Scientist: The target is a bacterial GatB/YqeY domain-containing protein: MARGSQIEADLKAALKRRDDLTVSCLRMARAALAGKAKDLRRPLEEQEEIQVLKGLAKQRKEAAEQFQAGGRPELAQRELSELAIIEGYLPAQMGQAELESVLDQVFAELRPQGPKDMGNVMKAVMARLAGAADGKLVNQLVRQRMQAS

The starting nanobody, numbered sequentially along its chain, is: EVQLVESGGGVVQPGGSLRLSCAASGFTFRYALMYWYRQAAGIERELIASIAGGDFTLYVDSVKGRFTISRDNSENTMYLQMNSLRAEDTGLYYCAKPRRPGSYGDYDSSDNDYWGQGTLVTVSS

Co-folded model of the target and the binder:
């Protein structure tokens, strides 16, 4: 059951309560998901939905920074509201302590011996996280653990 | 019901530090868009910091580099760490949750913003 279906249900509810900001945001998200599915000529998989939504979230963060820097905090505030809506459809983001626990589990299971095992470790970690953590942060922490062992 | 309770205000000398807390209940705290505002006497409340999503933060220029907004999802508590305090930082500090938060899982159908009662910060020599 795709995040697209949840977005459709929530869009109907937002229309009913006349929540214009949520309606506008969810229409944008729906359009982005539909556009990606059209490009691929098939329904999206869960990871593909997550990547589309993360892209929208990144755009909101960048716009909020631009509006803040340009002295338009009211427009930054709108971007932050949209960010919060979009993030509600992403897996819960792990804190670093939770991420470290996942890394401990993977390292105990795979027992990597050096840098050549980096790809296998990353694959296993990212599979367990299902998008709950930033891939760049994960890579950094895995590299640190590979060096310490 | 949504409740926000600020604490941690007090009297401090210029250059000092304080940490404000906002205990939250009645909604899903993770990812929620939340704010710190302050109000000096005779002035409208002003937004000073925001936190949204997975810990994305913004600050107005007057506090950037001195104040840090954060949250602890396990305690449903937002914080404002205030360093290098100045006389112009004196005021009543409020945490707030907008009436139409974008966060998944906790609908806020109220037409009103939710505010705490405020906690007073006095910076004086």
């Amino acid at each position: 059951m795709a995040r697209g279906s949840q977005i459709e249900a929530d869009l109907k509810a937002a229309l009913k309560r006349r929540d214009d900001l949520t309606v506008s945001c969810l229409r944008m998200a729906r359009a982005a998901l539909a556009g990606k599915a059209k490009d691929l000529r098939r329904p999206l998989e869960e990871q593909e939905e997550i990547q589309v939504l993360k892209g929208l979230a990144k755009q909101r963060k960048e716009a909020a920074e631009q509006f803040q820097a340009g002295g338009r905090p009211e427009l930054a505030q709108r971007e932050l509201s949209e960010l919060a809506i979009i993030e509600g459809y992403l897996p819960a983001q792990m804190g670093q302590a939770e991420l470290e626990s996942v890394l401990d589990q993977v390292f105990a299971e795979l027992r990597p011996q050096g840098p050549k095992d980096m790809g296998n470790v990353m694959k296993a970690v990212m599979a367990r996280l299902a998008g709950a953590a930033d891939g760049k942060l994960v890579n950094q922490l895995v590299r640190q653990r590979m060096q310490a062992s | 019901e949504v409740q926000l309770v600020e604490s941690g205000g007090g009297v401090v000398q210029p250059g000092g530090s304080l940490r404000l807390s906002c205990a939250a209940s009645g909604f899903t705290f993770r990812y929620a868009l939340m704010y710190w505002y302050r109000q000096a006497a005779g002035i409208e409340r002003e937004l000073i910091a925001s936190i949204a999503g997975g810990d994305f933060t913004l600050y107005v220029d007057s506090v950037k580099g001195r104040f840090t907004i954060s949250r602890d999802n396990s305690e449903n508590t937002m914080y404002l760490q205030m360093n290098s305090l100045r006389a112009e930082d004196t005021g009543l500090y409020y945490c707030a949750k907008p009436r139409r938060p974008g966060s998944y899982g906790d609908y806020d159908s109220s037409d009103n913003d939710y505010w705490g009662q405020g906690t007073l910060v006095t910076v004086s020599s």

Colleague: All structures and binding outcomes here are computed predictions, not laboratory measurements.

Scientist: In the binder's CDR3, Y107 rests against target R17. With Y107F, would the complex be more or less stable?

Colleague: About equally stable in the prediction, so the parent stays. F107 meets target D10, R17 and T22, which suggests that the hydroxyl is dispensable here.

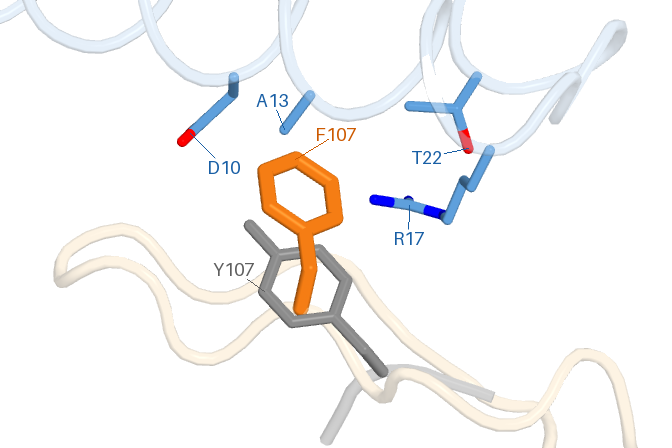
Y107F near target D10, A13, R17 and T22, with the old side chain gray, the new one orange and target residues blue. Only one of the repeated predictions is pictured each time, with dashes for its possible hydrogen bonds; the discussion ignores those that don't recur across predictions.

Scientist: Binder R100, also in CDR3, forms a salt bridge with target D19. Would ordering R100G give me a better binder?

Colleague: No, a far worse one is predicted, with no reliable bound structure. Glycine gives up the charge pairing and probably makes the loop floppier.

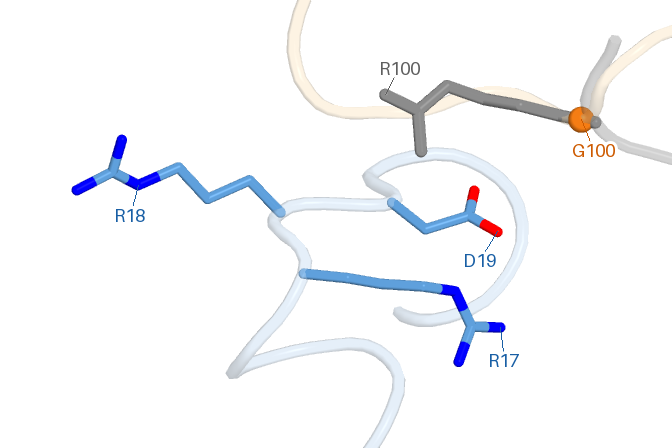
R100G laid onto the parent's pose, near target R17, R18 and D19.

Scientist: In the binder's CDR2, S50 grazes target L80, and L58 sits against target A64, E65, Q68 and L80. CDR3's G102 skims target A84 and I85. How does S50D/L58Y/G102F affect binding strength?

Colleague: Predicted strength falls sharply, and the binder's placement becomes uncertain. A charge beside leucine or crowding by the new rings could be responsible, but this candidate cannot separate them.

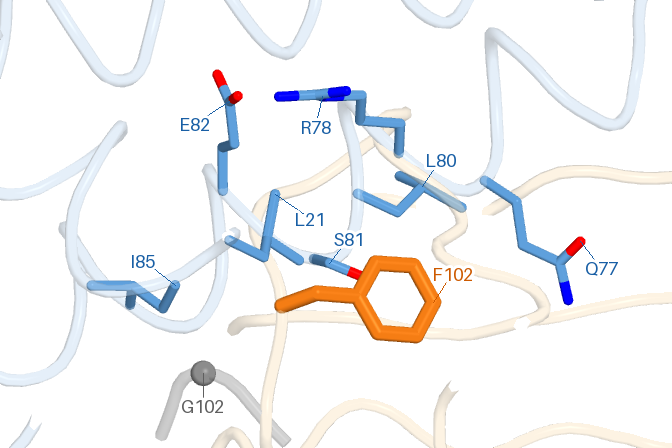
G102F laid onto the parent's pose, near target L21, L80, S81 and I85.

Scientist: Back to binder R100 and its bridge to target D19: would you expect R100E to loosen the hold?

Colleague: Yes, the modelled hold loosens greatly, and no clear pose emerges. Glutamate would likely repel the aspartate, though glycine's poor showing suggests that losing arginine is costly in itself.

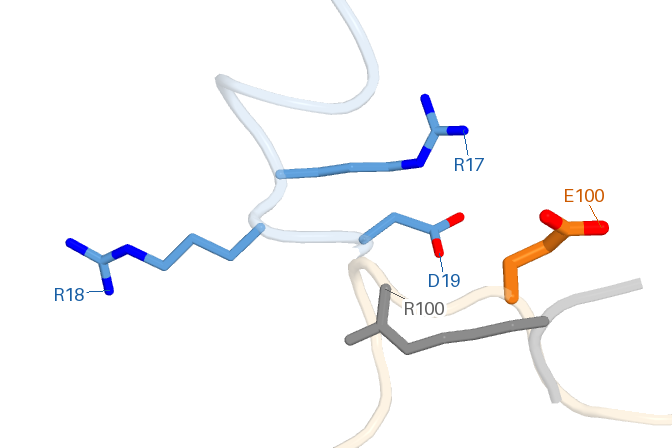
R100E laid onto the parent's pose, near target R17, R18 and D19.

Scientist: Binder L58 lies against helical target residues A64, E65, Q68 and L80. Hypothetically, would L58M make binding worse or better?

Colleague: Worse, as computed. Methionine's contacts are uncertain, but branched leucine may fit this surface better than a longer, more flexible chain.

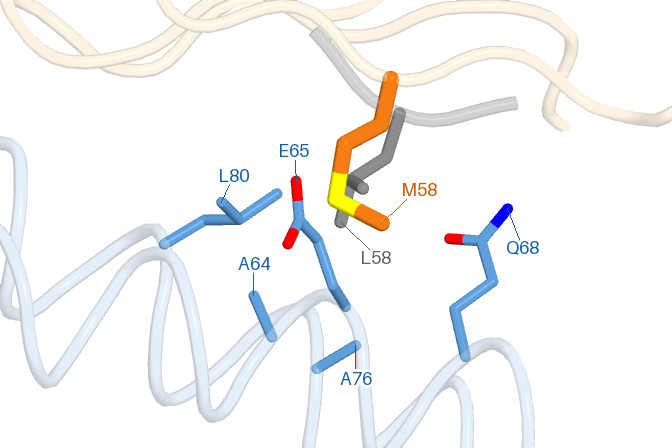
L58M near target A64, E65, Q68, A76 and L80.

Scientist: In the binder, CDR1's R30 brushes target A92, R100 pairs with target D19, and G102 and S103 skim the target helix around A84. Would R30N/R100S/G102N/S103P make the complex more or less stable?

Colleague: Less stable, by prediction, with no dependable pose. Losing the salt bridge is a plausible cause, although proline could also distort CDR3.

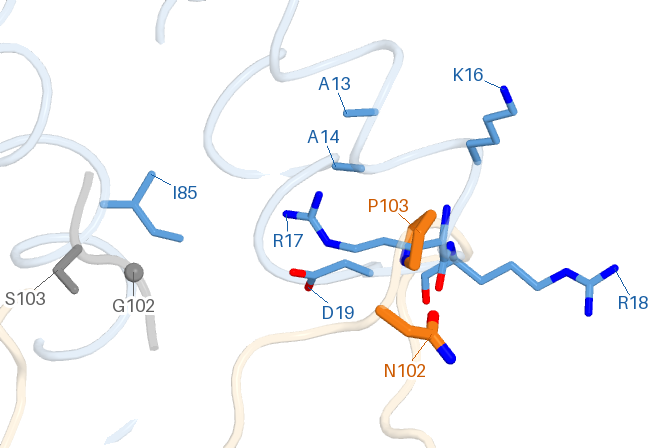
S103P and G102N laid onto the parent's pose, near target R17, D19 and I85.

Scientist: R30S/G54N/R100G/D106P again replaces the binder arginines beside target A92 and D19. CDR2's G54 grazes target E87, while CDR3's D106 has no lasting contact. Would ordering it give me a better binder?

Colleague: No, a worse one is expected, so the starting design remains the parent. The missing salt bridge probably matters again. Without a trustworthy pose, it is unclear why the drop is smaller than for R100G alone.

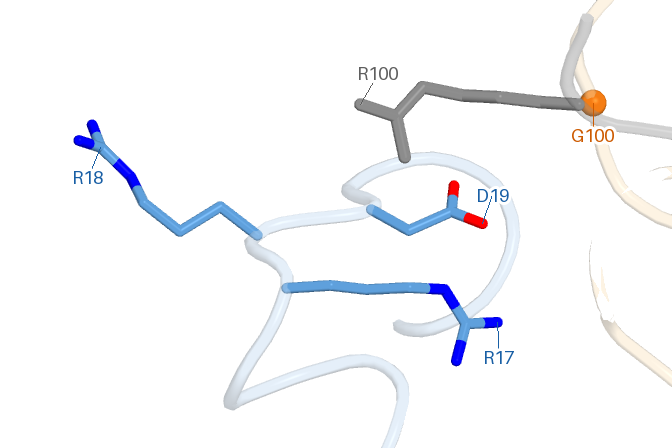
R100G near target R17, R18 and D19.

Scientist: Binder G54 just reaches target E87, CDR2's Y59 hydrogen-bonds through its backbone to target Q68, and binder D106 has no steady partner. What does G54H/Y59P/D106L do to binding strength?

Colleague: Predicted strength increases, and this candidate becomes the parent. Binder H54 lies against target E87 and Q93, with a backbone hydrogen bond to that glutamate. P59 keeps the bond to target Q68, and L106 finds no steady contact.

The pose shifts, separating binder Y31, L58 and Y107 from target A92, L80 and R17, respectively. Histidine may help by filling space that glycine leaves empty, but no substitution is isolated.

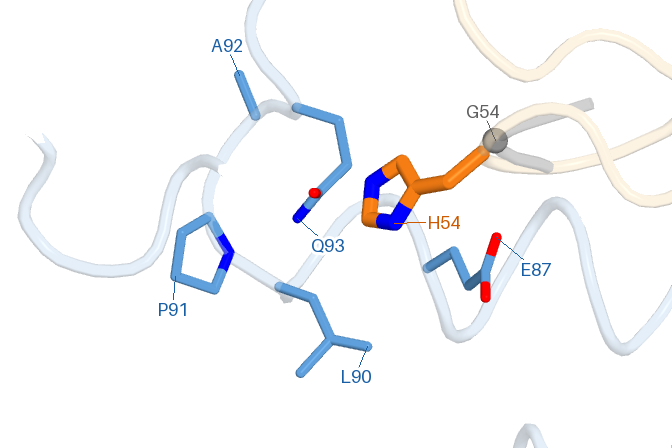
G54H near target E87, L90, P91, A92 and Q93.

Scientist: CDR1's L33 touches target L80 and S81, while binder H54 and P59 bond to target E87 and Q68, respectively. Would you expect L33R/H54S/P59H to loosen the hold?

Colleague: Yes, the predicted hold is far looser, with no settled pose. Arginine may bury a charge against the target's leucine, and serine lacks histidine's broad surface, though any of the three could contribute.

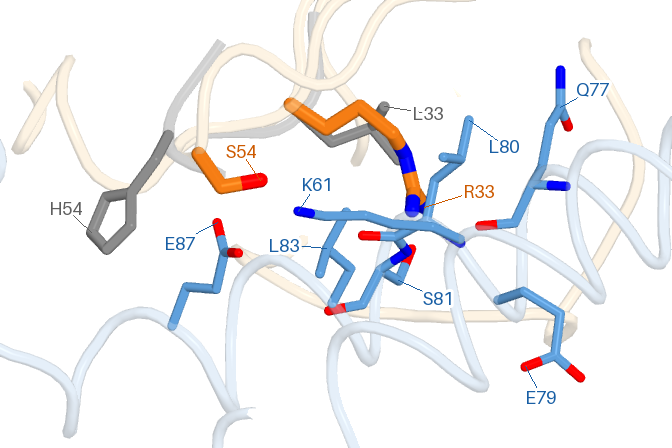
L33R and H54S laid onto the parent's pose, near target L80, S81, L83 and E87.

Scientist: A52, in the binder's CDR2, rests on target L80. Would A52S make binding worse or better?

Colleague: Better, the prediction says, and it is carried forward. S52 touches target L83 and hydrogen-bonds to target E87. As the pose shifts, binder G53 bonds through its backbone to that glutamate, and binder H54 bonds to the glutamate's backbone. Framework L47 gains contact with target Q77, while binder L33 leaves target S81.

Serine probably suits this spot because it stays small while offering a hydroxyl to the nearby carboxylate.

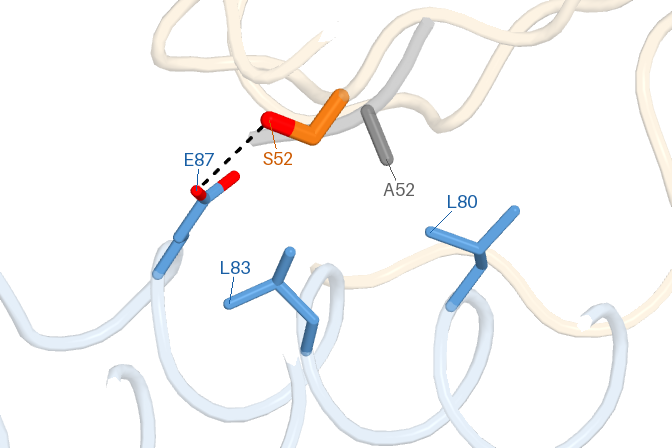
A52S near target L80, L83 and E87.

Scientist: CDR3's Y104 lies against target G88 and Y89. If Y104F went in, would the complex be more or less stable?

Colleague: About equally stable, as modelled, so the parent keeps tyrosine. F104 touches the same residues, suggesting that the ring suffices. Binder H54 loses its bond to the backbone of target E87 without evident cost.

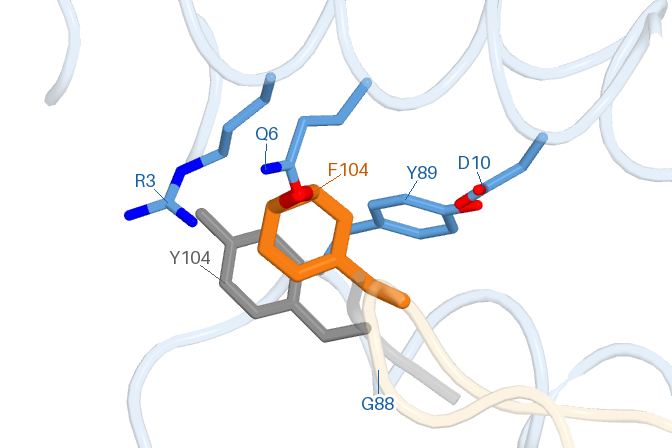
Y104F near target Q6, D10, G88 and Y89.

Scientist: G53, in CDR2, bonds through its backbone to target E87. Would ordering G53E give me a better binder?

Colleague: No, it is predicted to be far worse, and cannot be placed reliably. Glutamate probably crowds this turn and brings its negative charge up against the target's.

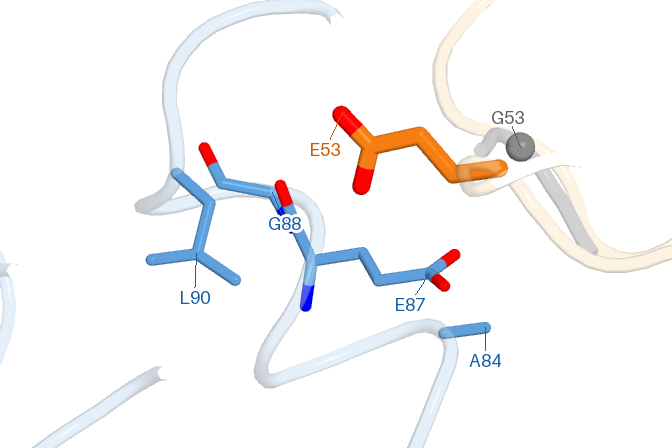
G53E laid onto the parent's pose, near target A84, E87, G88 and L90.

Scientist: Binder S50 grazes target L80. Binder H54 bonds to target E87 and also touches target L90 and Q93, while binder R100 now lies against target D19 and L21. What is the impact of S50I/H54F/R100S?

Colleague: Computed binding strength drops steeply, leaving the contacts uncertain. Isoleucine may be too bulky, phenylalanine lacks histidine's hydrogen-bonding nitrogens, and serine lacks arginine's reach and charge. Their shares of the loss are unknown.

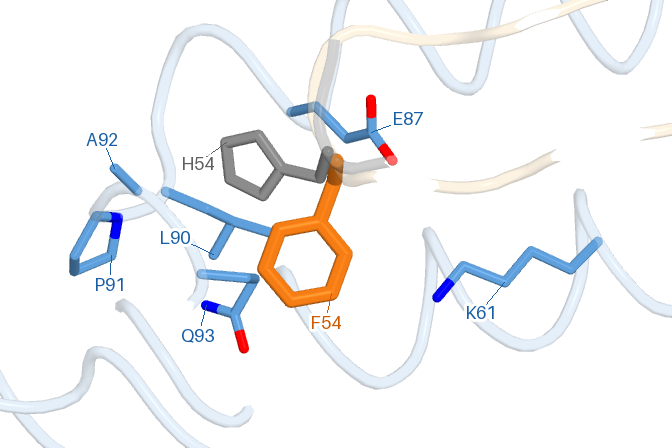
H54F laid onto the parent's pose, near target E87, L90 and Q93.

Scientist: Binder S52 engages target L83 and E87, binder R100 touches target D19 and L21, and CDR3's S110 has no regular partner. Would you expect S52A/R100S/S110G to loosen the hold?

Colleague: Yes, it loosens in the prediction, so the parent stands. A52 returns to target L80, and neither S100 nor G110 makes steady contact. In the shifted pose, binder L33 regains target S81 and binder G102's backbone bonds to target D19, but binder L47 and L58 lose target Q77 and L80, respectively.

The single substitutions at binder positions 52 and 100 suggest that both the hydroxyl and the arginine are missed.

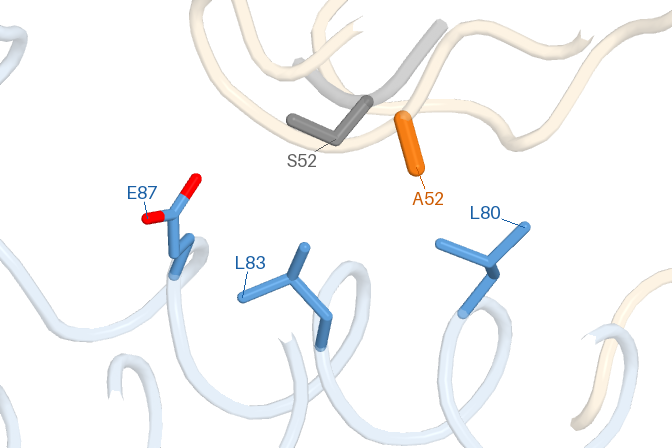
S52A near target L80, L83 and E87.

Scientist: CDR1's Y31 now rests on target G88. In CDR3, Y104 touches target G88 and Y89, G105 skims target Q6 and D10, and Y107 meets target R17 and hydrogen-bonds to target D19. Would Y31T/Y104H/G105H/Y107W make binding worse or better?

Colleague: Better, as computed, making this the new parent. Yet the new residues contact little: T31 only brushes target A84 and G88, W107 grazes target E74, and neither histidine has a steady partner.

The pose shifts so that framework Y35 and CDR2's S50 hydrogen-bond to target Q77. Binder R100 trades packing against target D19 for target R17, and binder H54 loses its bond to the backbone of target E87. The gain may come from this repositioning, and no single substitution can take the credit.

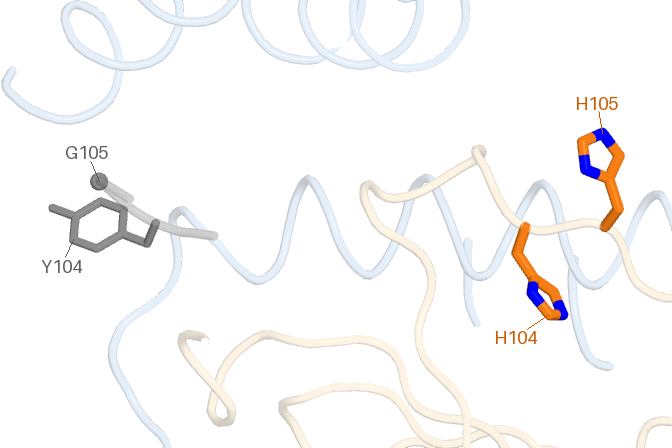
Y104H and G105H, with the old binder laid onto the new pose and no target residue close enough to draw.

Scientist: Which design comes out best overall?

Colleague: The one carrying Y31T/A52S/G54H/Y59P/Y104H/G105H/D106L/Y107W, predicted to be far better than the start, with a confidently modelled interface: EVQLVESGGGVVQPGGSLRLSCAASGFTFRTALMYWYRQAAGIERELIASISGHDFTLPVDSVKGRFTISRDNSENTMYLQMNSLRAEDTGLYYCAKPRRPGSHHLWDSSDNDYWGQGTLVTVSS

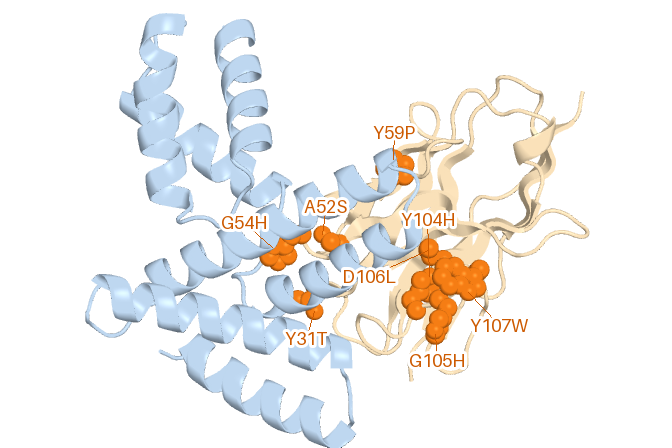
The whole final complex, with the target pale blue, the binder pale orange and side chains that differ from the start as orange spheres.

Scientist: What does this target want from a binder?

Colleague: The predictions favor hydrophobic cover over target L80, supplied by binder L33, F56 and L58, with hydrogen bonds around it. Target E87 takes a small hydroxyl side chain at binder position 52, plus backbone bonds from binder G53 and H54, whose ring reaches target L90 and Q93. Target Q77 pairs with binder Y35 and S50, and target Q68 with the backbone of binder P59.

In CDR3, they favor arginine at position 100, which forms a salt bridge with target D19 despite the like charge of target R17 nearby. Binder P101 and G102 fit along the target helix around S81, and binder L106 ends up against target P73 and Q77.

They argue against removing that arginine, placing glutamate at binder position 53, or exchanging binder L58 for methionine. Charge or bulk at binder positions 33, 50 and 102 also looks risky, though that evidence comes only from combined substitutions.